Researcher: An aspartate juts from a loop beside the hydrophobic strands of our target, the LPS export ABC transporter periplasmic protein LptC from Bacteroidota.

The target sequence is: MNRHFKNITQCYTRILLPGFVFLTVLGTAACKNDPKEIDRLVSKSNMQQDIAHDVTIIFSKNGKARARLFATEFVRNEIAKPPFTDIKKGMKMEFFDDSLHVESTLTAKYARYYEKQGNILIRDSIVVVNKKGEKLQTQELVYNQGIKKFYTEKFVRITTTTQVMFGDGLEANEDFTWYEIKHPKGIIQVDKAELPD

The starting nanobody is: QVKLEESGGGLVQAGGSLRLSCAASGRSISTFLMGWFRQTPGKERELVAAINGSGRSTHYADSVKGRFTISRDNAKSTVYLQMNSLKPEDTAVYYCAAFDLRTFLDYWGPGTQVTVSS

Modelled complex:
Amino acid sequence: MNRHFKNITQCYTRILLPGFVFLTVLGTAACKNDPKEIDRLVSKSNMQQDIAHDVTIIFSKNGKARARLFATEFVRNEIAKPPFTDIKKGMKMEFFDDSLHVESTLTAKYARYYEKQGNILIRDSIVVVNKKGEKLQTQELVYNQGIKKFYTEKFVRITTTTQVMFGDGLEANEDFTWYEIKHPKGIIQVDKAELPD
Amino acid sequence: QVKLEESGGGLVQAGGSLRLSCAASGRSISTFLMGWFRQTPGKERELVAAINGSGRSTHYADSVKGRFTISRDNAKSTVYLQMNSLKPEDTAVYYCAAFDLRTFLDYWGPGTQVTVSS
Repeated sequence: MNRHFKNITQCYTRILLPGFVFLTVLGTAACKNDPKEIDRLVSKSNMQQDIAHDVTIIFSKNGKARARLFATEFVRNEIAKPPFTDIKKGMKMEFFDDSLHVESTLTAKYARYYEKQGNILIRDSIVVVNKKGEKLQTQELVYNQGIKKFYTEKFVRITTTTQVMFGDGLEANEDFTWYEIKHPKGIIQVDKAELPD
Repeated sequence: QVKLEESGGGLVQAGGSLRLSCAASGRSISTFLMGWFRQTPGKERELVAAINGSGRSTHYADSVKGRFTISRDNAKSTVYLQMNSLKPEDTAVYYCAAFDLRTFLDYWGPGTQVTVSS
């Protein structure tokens, strides 16, 4: 079990979100301190950051889980316009089929979630793996809730059991069961020795 | 744990030739998919050429087909780009990349400048 500041982490509310929209509630806990000391500490904390550790978020649609996010650190910035939440220490996202089996998995080092817009910017070491073992790698991926798609204009690489495909730009559906390279730039056959056993 | 270093860049007149080298150190790259990329200011990097681990499969961007040749010498842990019939449009920073398809770790060199004068 991960150890947080006990008093602080007990005050945080677990976040549940339908369709990549979630409400973050800033939670505080009463502590055994001088009231003036508490006011100063709370004011400092509220103005600087709202941090949660070892976070799990379930994204649901029509009462059914569609995705699950794991993040080591969640940093909310309520002062920014628009407000956002940063994930700077790695993330893993699982996307479910209708039977709640994992259809695909996304890992990355960084994400920024804009809760009011329902948009997610994902960056750095992005790897998506589907059930077929196909792998997508890119440097940036954007989810837009208005169109319910992932996309990038950046270089992409897709590795299959027989080939590597290169391109600029990609569009994908919400669970990565479908994707399209916008501007294909190359395809190369892979040797068996280059692939995992 | 793999370090890539490009060499062979420089200034050349249109119609000339250059040979770029990419030396790898740290680990064997014999199973890595290797590539050359180039970048001009204000644009994203673009794939120029790629070669699989054995050297049996290659790919070239349309803009360089027939002029550029990628090759590798796995015993020397080195990848080459022979650039012939150079054009001013080939002016860019050229990057060597190594793709480990087993671990999904990518390695990039610092780049070498190629400048083609008209």

How do they meet?

Modeller: All structures and binding outcomes here come from computational prediction, not measurement. That aspartate is the target's Asp191, which faces the binder's CDR2 loop. CDR3 reaches target Gln137 and Arg157, while binder Leu33 rests on Val164, Phe166 and Ile188. Throughout, residues numbered above 118 are the target's, and the rest are the binder's.

Researcher: In CDR3, Phe99 lies against Arg157, and Phe104 against Lys135 and Gln137. Is the Phe99Tyr, Phe104Leu mutant a weaker or stronger partner for the target?

Modeller: Stronger, the prediction suggests, so it becomes the incumbent, the design that further mutations build on. Tyr99 keeps Arg157 and adds hydrogen bonds to Gln137 and Thr159. Leu104 retains Lys135 and a backbone hydrogen bond to Gln137. The new hydroxyl plausibly helps, though this pair cannot separate the two mutations.

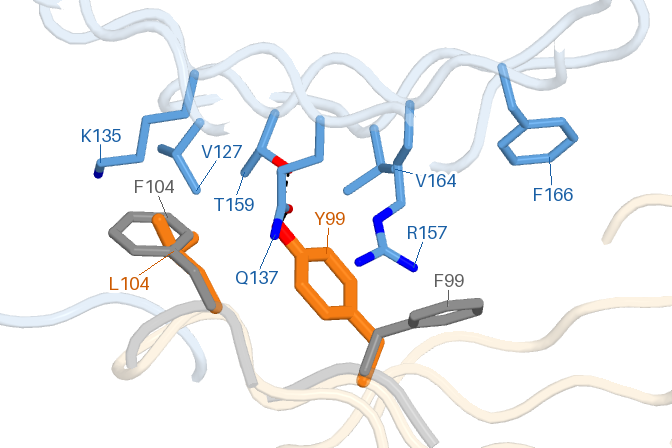
Phe99Tyr and Phe104Leu, old side chains gray and new orange, with target Lys135, Gln137, Arg157 and Thr159 in blue. Only one of the repeated predictions is pictured each time, with dashes for its possible hydrogen bonds; the text follows the consensus of the predictions, so the two can differ.

Researcher: Leu104 touches Lys135 and bonds to Gln137 through its backbone. Does Leu104Thr compromise recognition of the target?

Modeller: Yes, predicted recognition is compromised, and leucine stays. Threonine keeps both interactions, so the contacts don't explain the loss. Perhaps it covers the lysine's hydrocarbon stem less well.

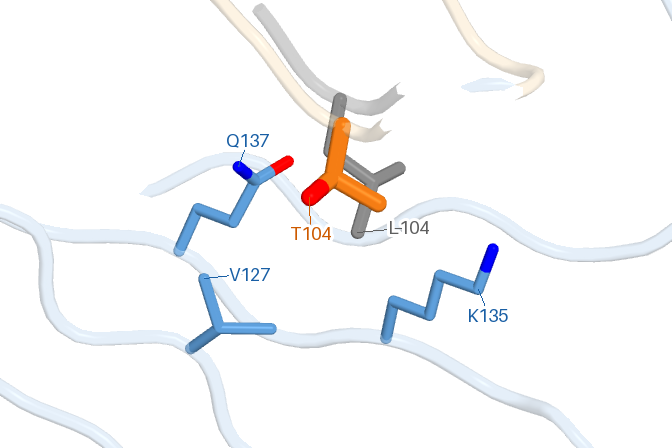
Leu104Thr beside target Val127, Lys135 and Gln137.

Researcher: In CDR2, Ser54 hydrogen-bonds to Asp191 and Glu194, and Ser57 to the backbone of Gln189. Tell me whether Ser54Asn with Ser57Ile affects binding.

Modeller: It seems to: predicted binding weakens sharply, and the mutant has no reliable placement on the target. Isoleucine lacks the hydroxyl for that backbone bond, and asparagine may fit poorly, but neither explanation can be checked.

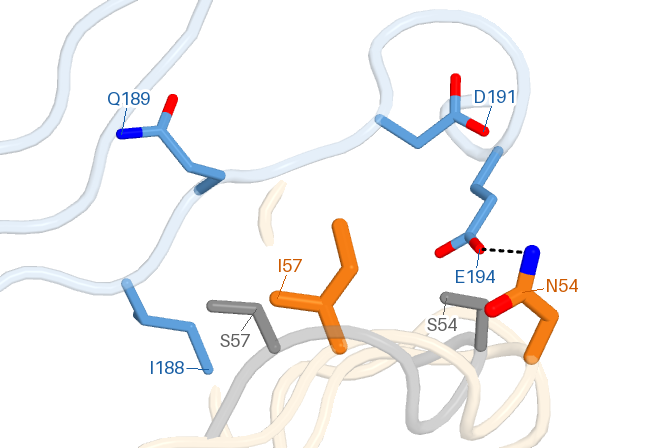
Ser54Asn and Ser57Ile with target Gln189, Asp191 and Glu194.

Researcher: His59, also in CDR2, touches Phe166 and Gly186 and bonds to the Lys185 backbone. Does His59Trp strengthen or weaken the complex?

Modeller: It strengthens the modelled complex and is carried forward. Trp59 keeps those interactions and also leans on Lys185, while framework Leu47 gains Phe155. The broader ring probably covers more of the strand, where glycine leaves room.

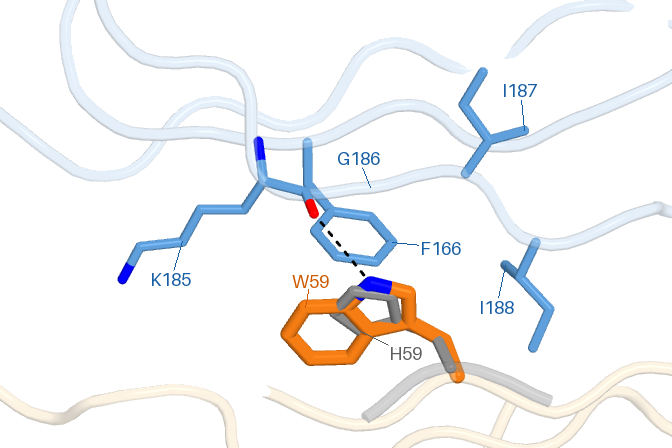
His59Trp near target Phe166, Lys185 and Gly186.

Researcher: Ser54 bonds to Asp191, Ser57 to Gln189, and CDR3's Arg102 to the backbones of Ala193 and Leu195. Would the Ser54Arg, Ser57Met, Arg102Phe mutant bind less well than the incumbent?

Modeller: Yes, far less well in the prediction. Arg54 forms a salt bridge with Asp191, but Met57 merely rests on Gln189 and Phe102 on Pro196. The lost hydrogen bonds to the target's backbone may outweigh the new charge pair.

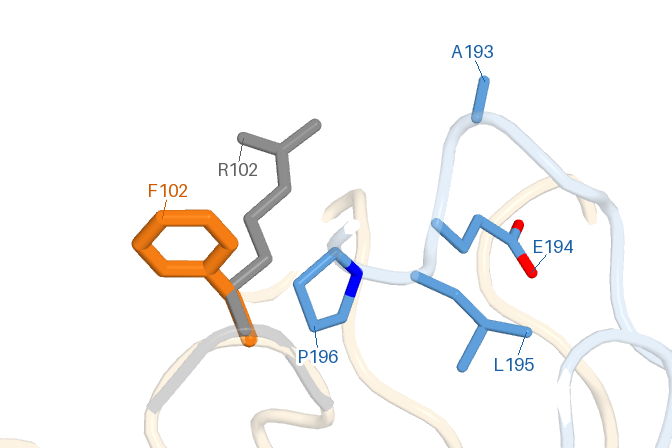
Arg102Phe with target Ala193, Leu195 and Pro196.

Researcher: Trp59 covers Phe166, Lys185 and Gly186, Tyr99 bonds to Gln137 and Thr159, and CDR3's Leu101 touches Thr159 and Val190. Is binding impaired by Trp59Gln, Tyr99Gln and Leu101Phe together?

Modeller: Yes, predicted binding is severely impaired, with no trustworthy arrangement to inspect. Removing two aromatic rings while enlarging position 101 could spoil the fit, but no single mutation can be blamed.

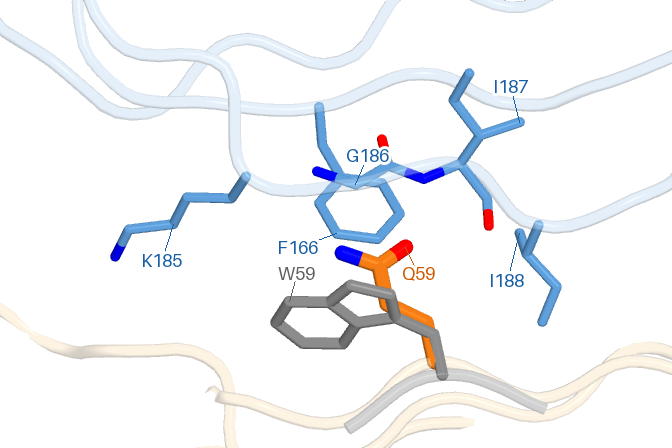
Trp59Gln, laid onto the earlier design's pose, near target Phe166, Lys185 and Gly186.

Researcher: Ser54 offers its hydroxyl to Asp191, and Tyr99 offers its own to Gln137 and Thr159. Is the Ser54Ala, Tyr99Phe mutant a weaker or stronger partner?

Modeller: Weaker, as modelled. Ala54 makes only a backbone bond to Glu194, and Phe99 lies against Arg157 and Phe166. Trp59 also loses its bond to Lys185. Either missing hydroxyl could be responsible.

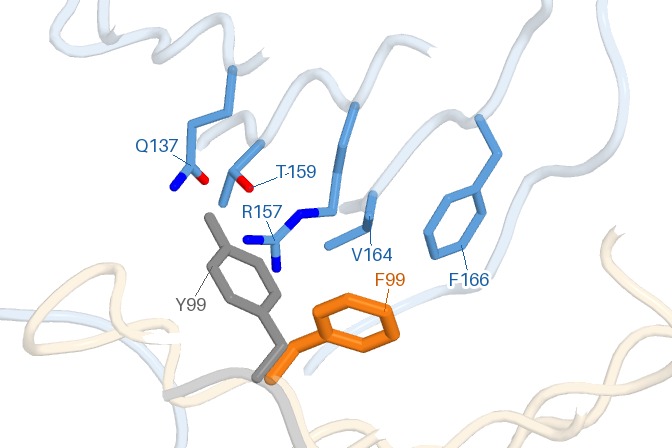
Tyr99Phe among target Gln137, Arg157, Thr159 and Phe166.

Researcher: Starting from those same hydrogen-bonded residues, does Ser54Arg with Tyr99Ile compromise recognition?

Modeller: Yes, computed recognition suffers greatly. Arg54 pairs with Asp191, while Ile99 touches only Arg157. The salt bridge apparently cannot replace tyrosine's bonds, and the arginine's bulk may carry its own cost.

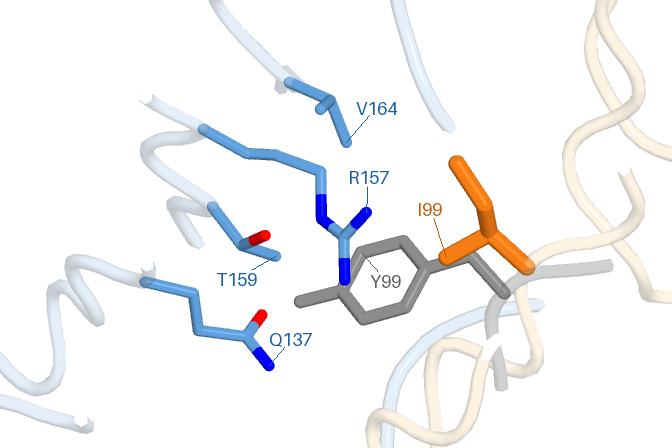
Tyr99Ile among target Gln137, Arg157, Thr159 and Val164.

Researcher: Thr31 in CDR1 touches Glu194, and Ser57 holds the Gln189 backbone. Tell me whether Thr31Ile with Ser57Leu affects binding.

Modeller: It seems to: expected binding is much weaker. Ile31 only grazes Ala193 and Glu194. Leu57 contacts Gln189 and Val190 without the backbone bond, and binder Asn52 loses its bond to that backbone too. A bulky residue at 57 may push CDR2 off the strand.

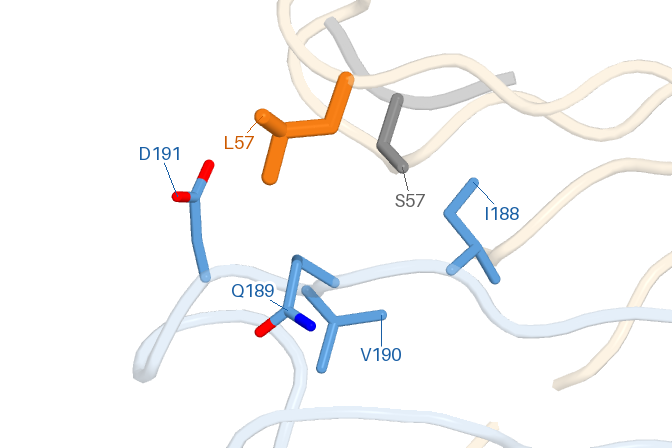
Ser57Leu beside target Ile188, Gln189 and Val190.

Researcher: CDR2's Ala50 scarcely reaches Ile188, Leu101 touches Thr159 and Val190, and Arg102 bonds to Ala193 and Leu195. Do Ala50Pro, Leu101Ile and Arg102Gly together strengthen or weaken the complex?

Modeller: They strengthen it in the prediction, and all three join the incumbent. Pro50 sits against Phe166 and Ile188, and Ile101 adds Val164 and Glu194 to leucine's contacts. Gly102 gives up the arginine's bonds, so these look dispensable here. Closer hydrophobic packing is a likely reason, though no mutation is isolated.

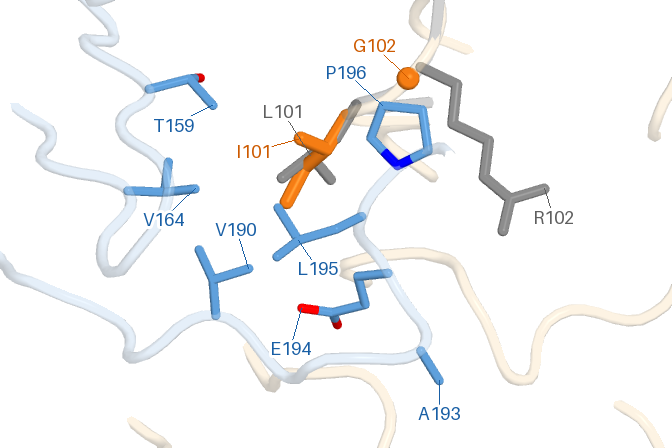
Leu101Ile and Arg102Gly with target Val164, Val190, Glu194 and Pro196.

Researcher: Asn52 in CDR2 hydrogen-bonds to both Asp191 and the Gln189 backbone. Is binding impaired by Asn52Lys?

Modeller: Yes, heavily, according to the prediction, which finds no dependable docking. Lysine might seem suited to an aspartate, but its long chain probably cannot reproduce the short amide's bridge between the two partners.

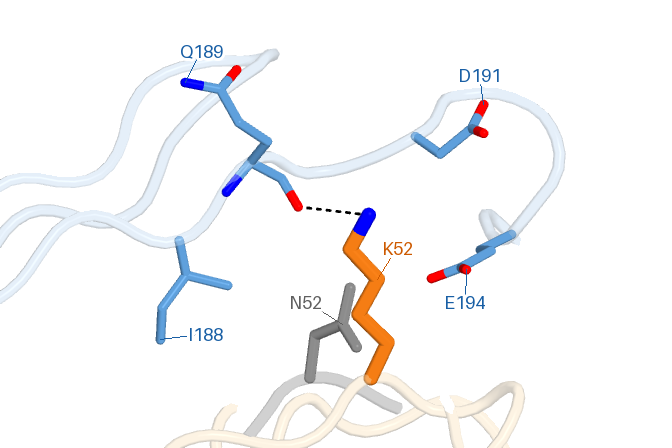
Asn52Lys with target Ile188, Gln189 and Asp191.

Researcher: Thr31 now touches Ala193, CDR2's Thr58 skims Ile188, and Trp59 holds Lys185 and Gly186. Is the Thr31Arg, Thr58Gln, Trp59His mutant a weaker or stronger partner?

Modeller: Apparently neither, as computed, so the incumbent stands. Arg31 and Gln58 hardly engage the target, and His59 keeps only Gly186. Tryptophan's earlier advantage may matter less in this background, or the other mutations may offset its loss.

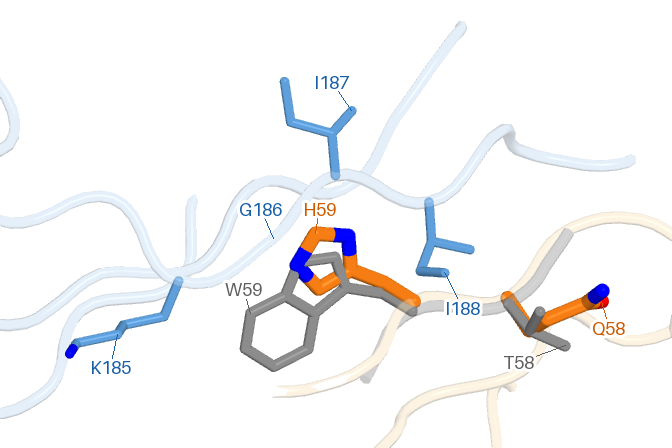
Trp59His and Thr58Gln along target Lys185, Gly186 and Ile188.

Researcher: Tyr99 bonds to Gln137 and Thr159 and lies against Arg157 and Val164. Does Tyr99Phe alone compromise recognition?

Modeller: Yes, predicted recognition falls steeply. Phe99 retains only Arg157. Since just the hydroxyl is removed, this is the clearest evidence that its hydrogen bonds anchor CDR3.

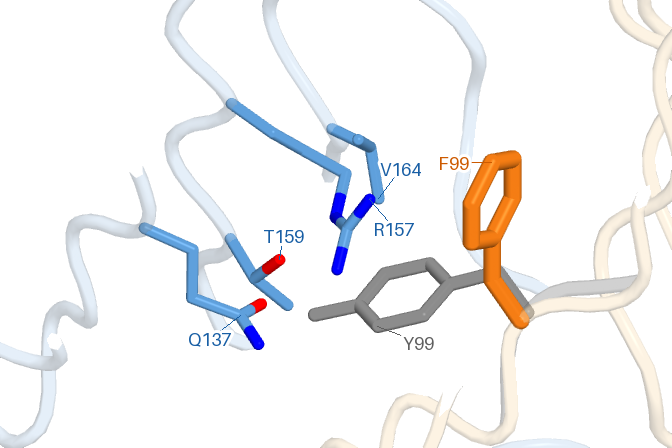
Tyr99Phe beside target Gln137, Arg157, Thr159 and Val164.

Researcher: CDR1's Leu33 touches Val164 and Ile188, while Leu104 covers Val127, Lys135 and Gln137. Tell me whether Leu33Phe with Leu104Asn affects binding.

Modeller: It seems to: modelled binding weakens. Phe33 additionally reaches Val190 and Glu194, but Tyr99 and Ile101 both lose Val164. Asn104 bonds to Lys135 and lets go of Val127 and Gln137. The new contacts probably fail to repay the disturbed packing.

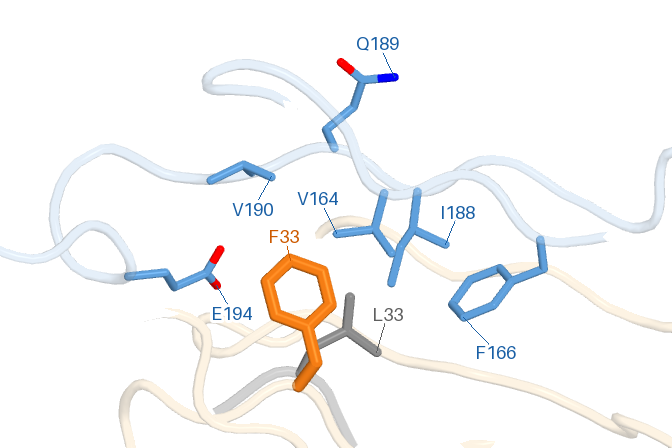
Leu33Phe near target Val164, Ile188, Val190 and Glu194.

Researcher: Pro50 rests on Phe166 and Ile188, and Leu104 on Val127, Lys135 and Gln137. Does Pro50Ala with Leu104Phe strengthen or weaken the complex?

Modeller: It greatly weakens the predicted complex. Ala50 just brushes Ile188, and Phe104 trades packing on Val127 and Gln137 for Thr159. Binder Gly53 and Ser54 also lose their backbone bonds to Asp191. Proline may both fill space and brace CDR2, although either reversion could contribute.

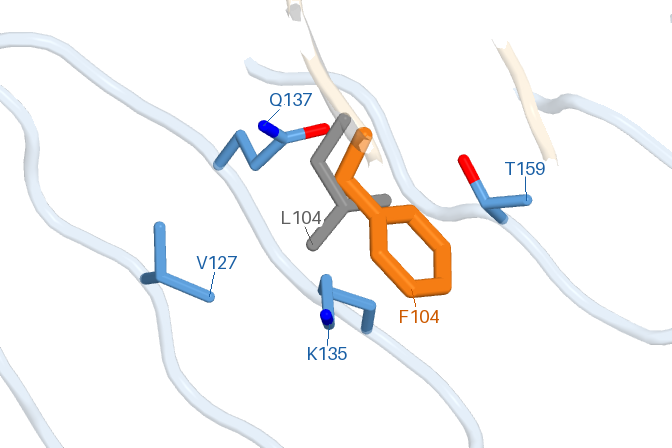
Leu104Phe among target Val127, Lys135, Gln137 and Thr159.

Researcher: With Leu33 on Val164 and Ile188, and Leu104 on Val127, Lys135 and Gln137, would the Leu33Trp, Leu104Asn mutant bind less well than the incumbent?

Modeller: Yes, it is expected to bind far less well. Trp33 adds Phe166, Asn104 again holds only Lys135, and Tyr99 and Ile101 again lose Val164. This differs from the Leu33Phe, Leu104Asn mutant only at 33, so the larger drop suggests that tryptophan crowds the site.

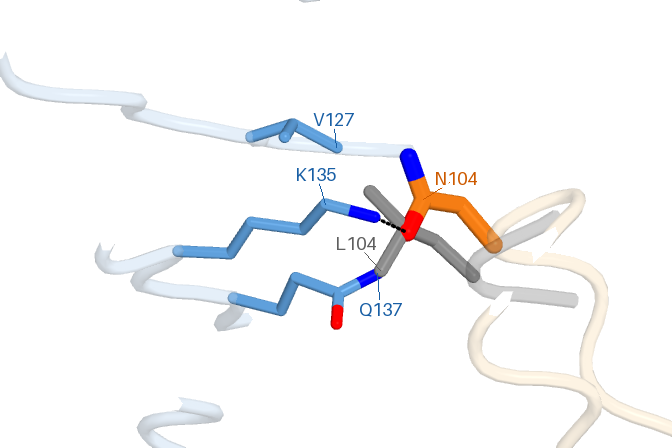
Leu104Asn beside target Val127, Lys135 and Gln137.

Researcher: Which design comes out best overall?

Modeller: The one carrying Ala50Pro, His59Trp, Phe99Tyr, Leu101Ile, Arg102Gly and Phe104Leu, which is predicted to bind far better than the starting nanobody.

Its sequence is: QVKLEESGGGLVQAGGSLRLSCAASGRSISTFLMGWFRQTPGKERELVAPINGSGRSTWYADSVKGRFTISRDNAKSTVYLQMNSLKPEDTAVYYCAAYDIGTLLDYWGPGTQVTVSS

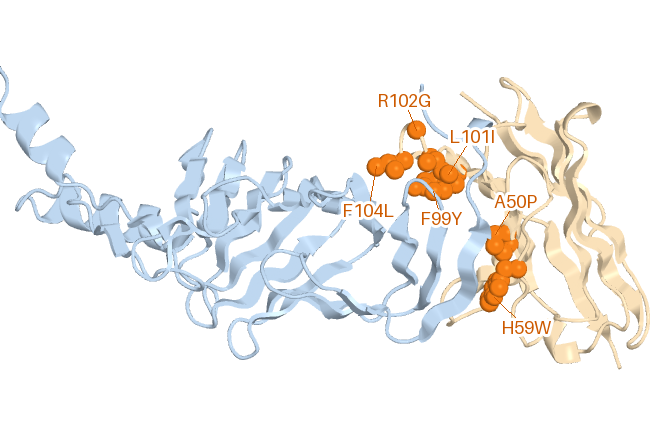
The final complex, with the target pale blue, the binder pale orange and side chains that differ from the start as orange spheres.

Researcher: What does this target want from a binder?

Modeller: The predictions favor precise hydrogen bonds around a snug hydrophobic center. Tyr99 needs its hydroxyl for target Gln137 and Thr159. CDR2 does best with short polar side chains facing Asp191 and the Gln189 backbone: Asn52 most clearly, and Ser54 and Ser57 on the evidence of combined mutations.

Moderately sized nonpolar residues suit the rest. Leu33, Pro50 and Ile101 cover the target's Val164, Phe166, Ile188 and Val190, while Leu104 lies over Val127 and Lys135. Tryptophan suits position 59, though histidine can serve in some settings. Salt bridges from Glu44 to Lys154, Arg56 to Asp191 and Asp106 to Arg157 persist, but their worth is untested.

The predictions disfavor lysine at 52 and threonine at 104, as well as mutants carrying arginine at 54, bulky hydrophobic residues at 57, aromatic rings at 33 or asparagine at 104.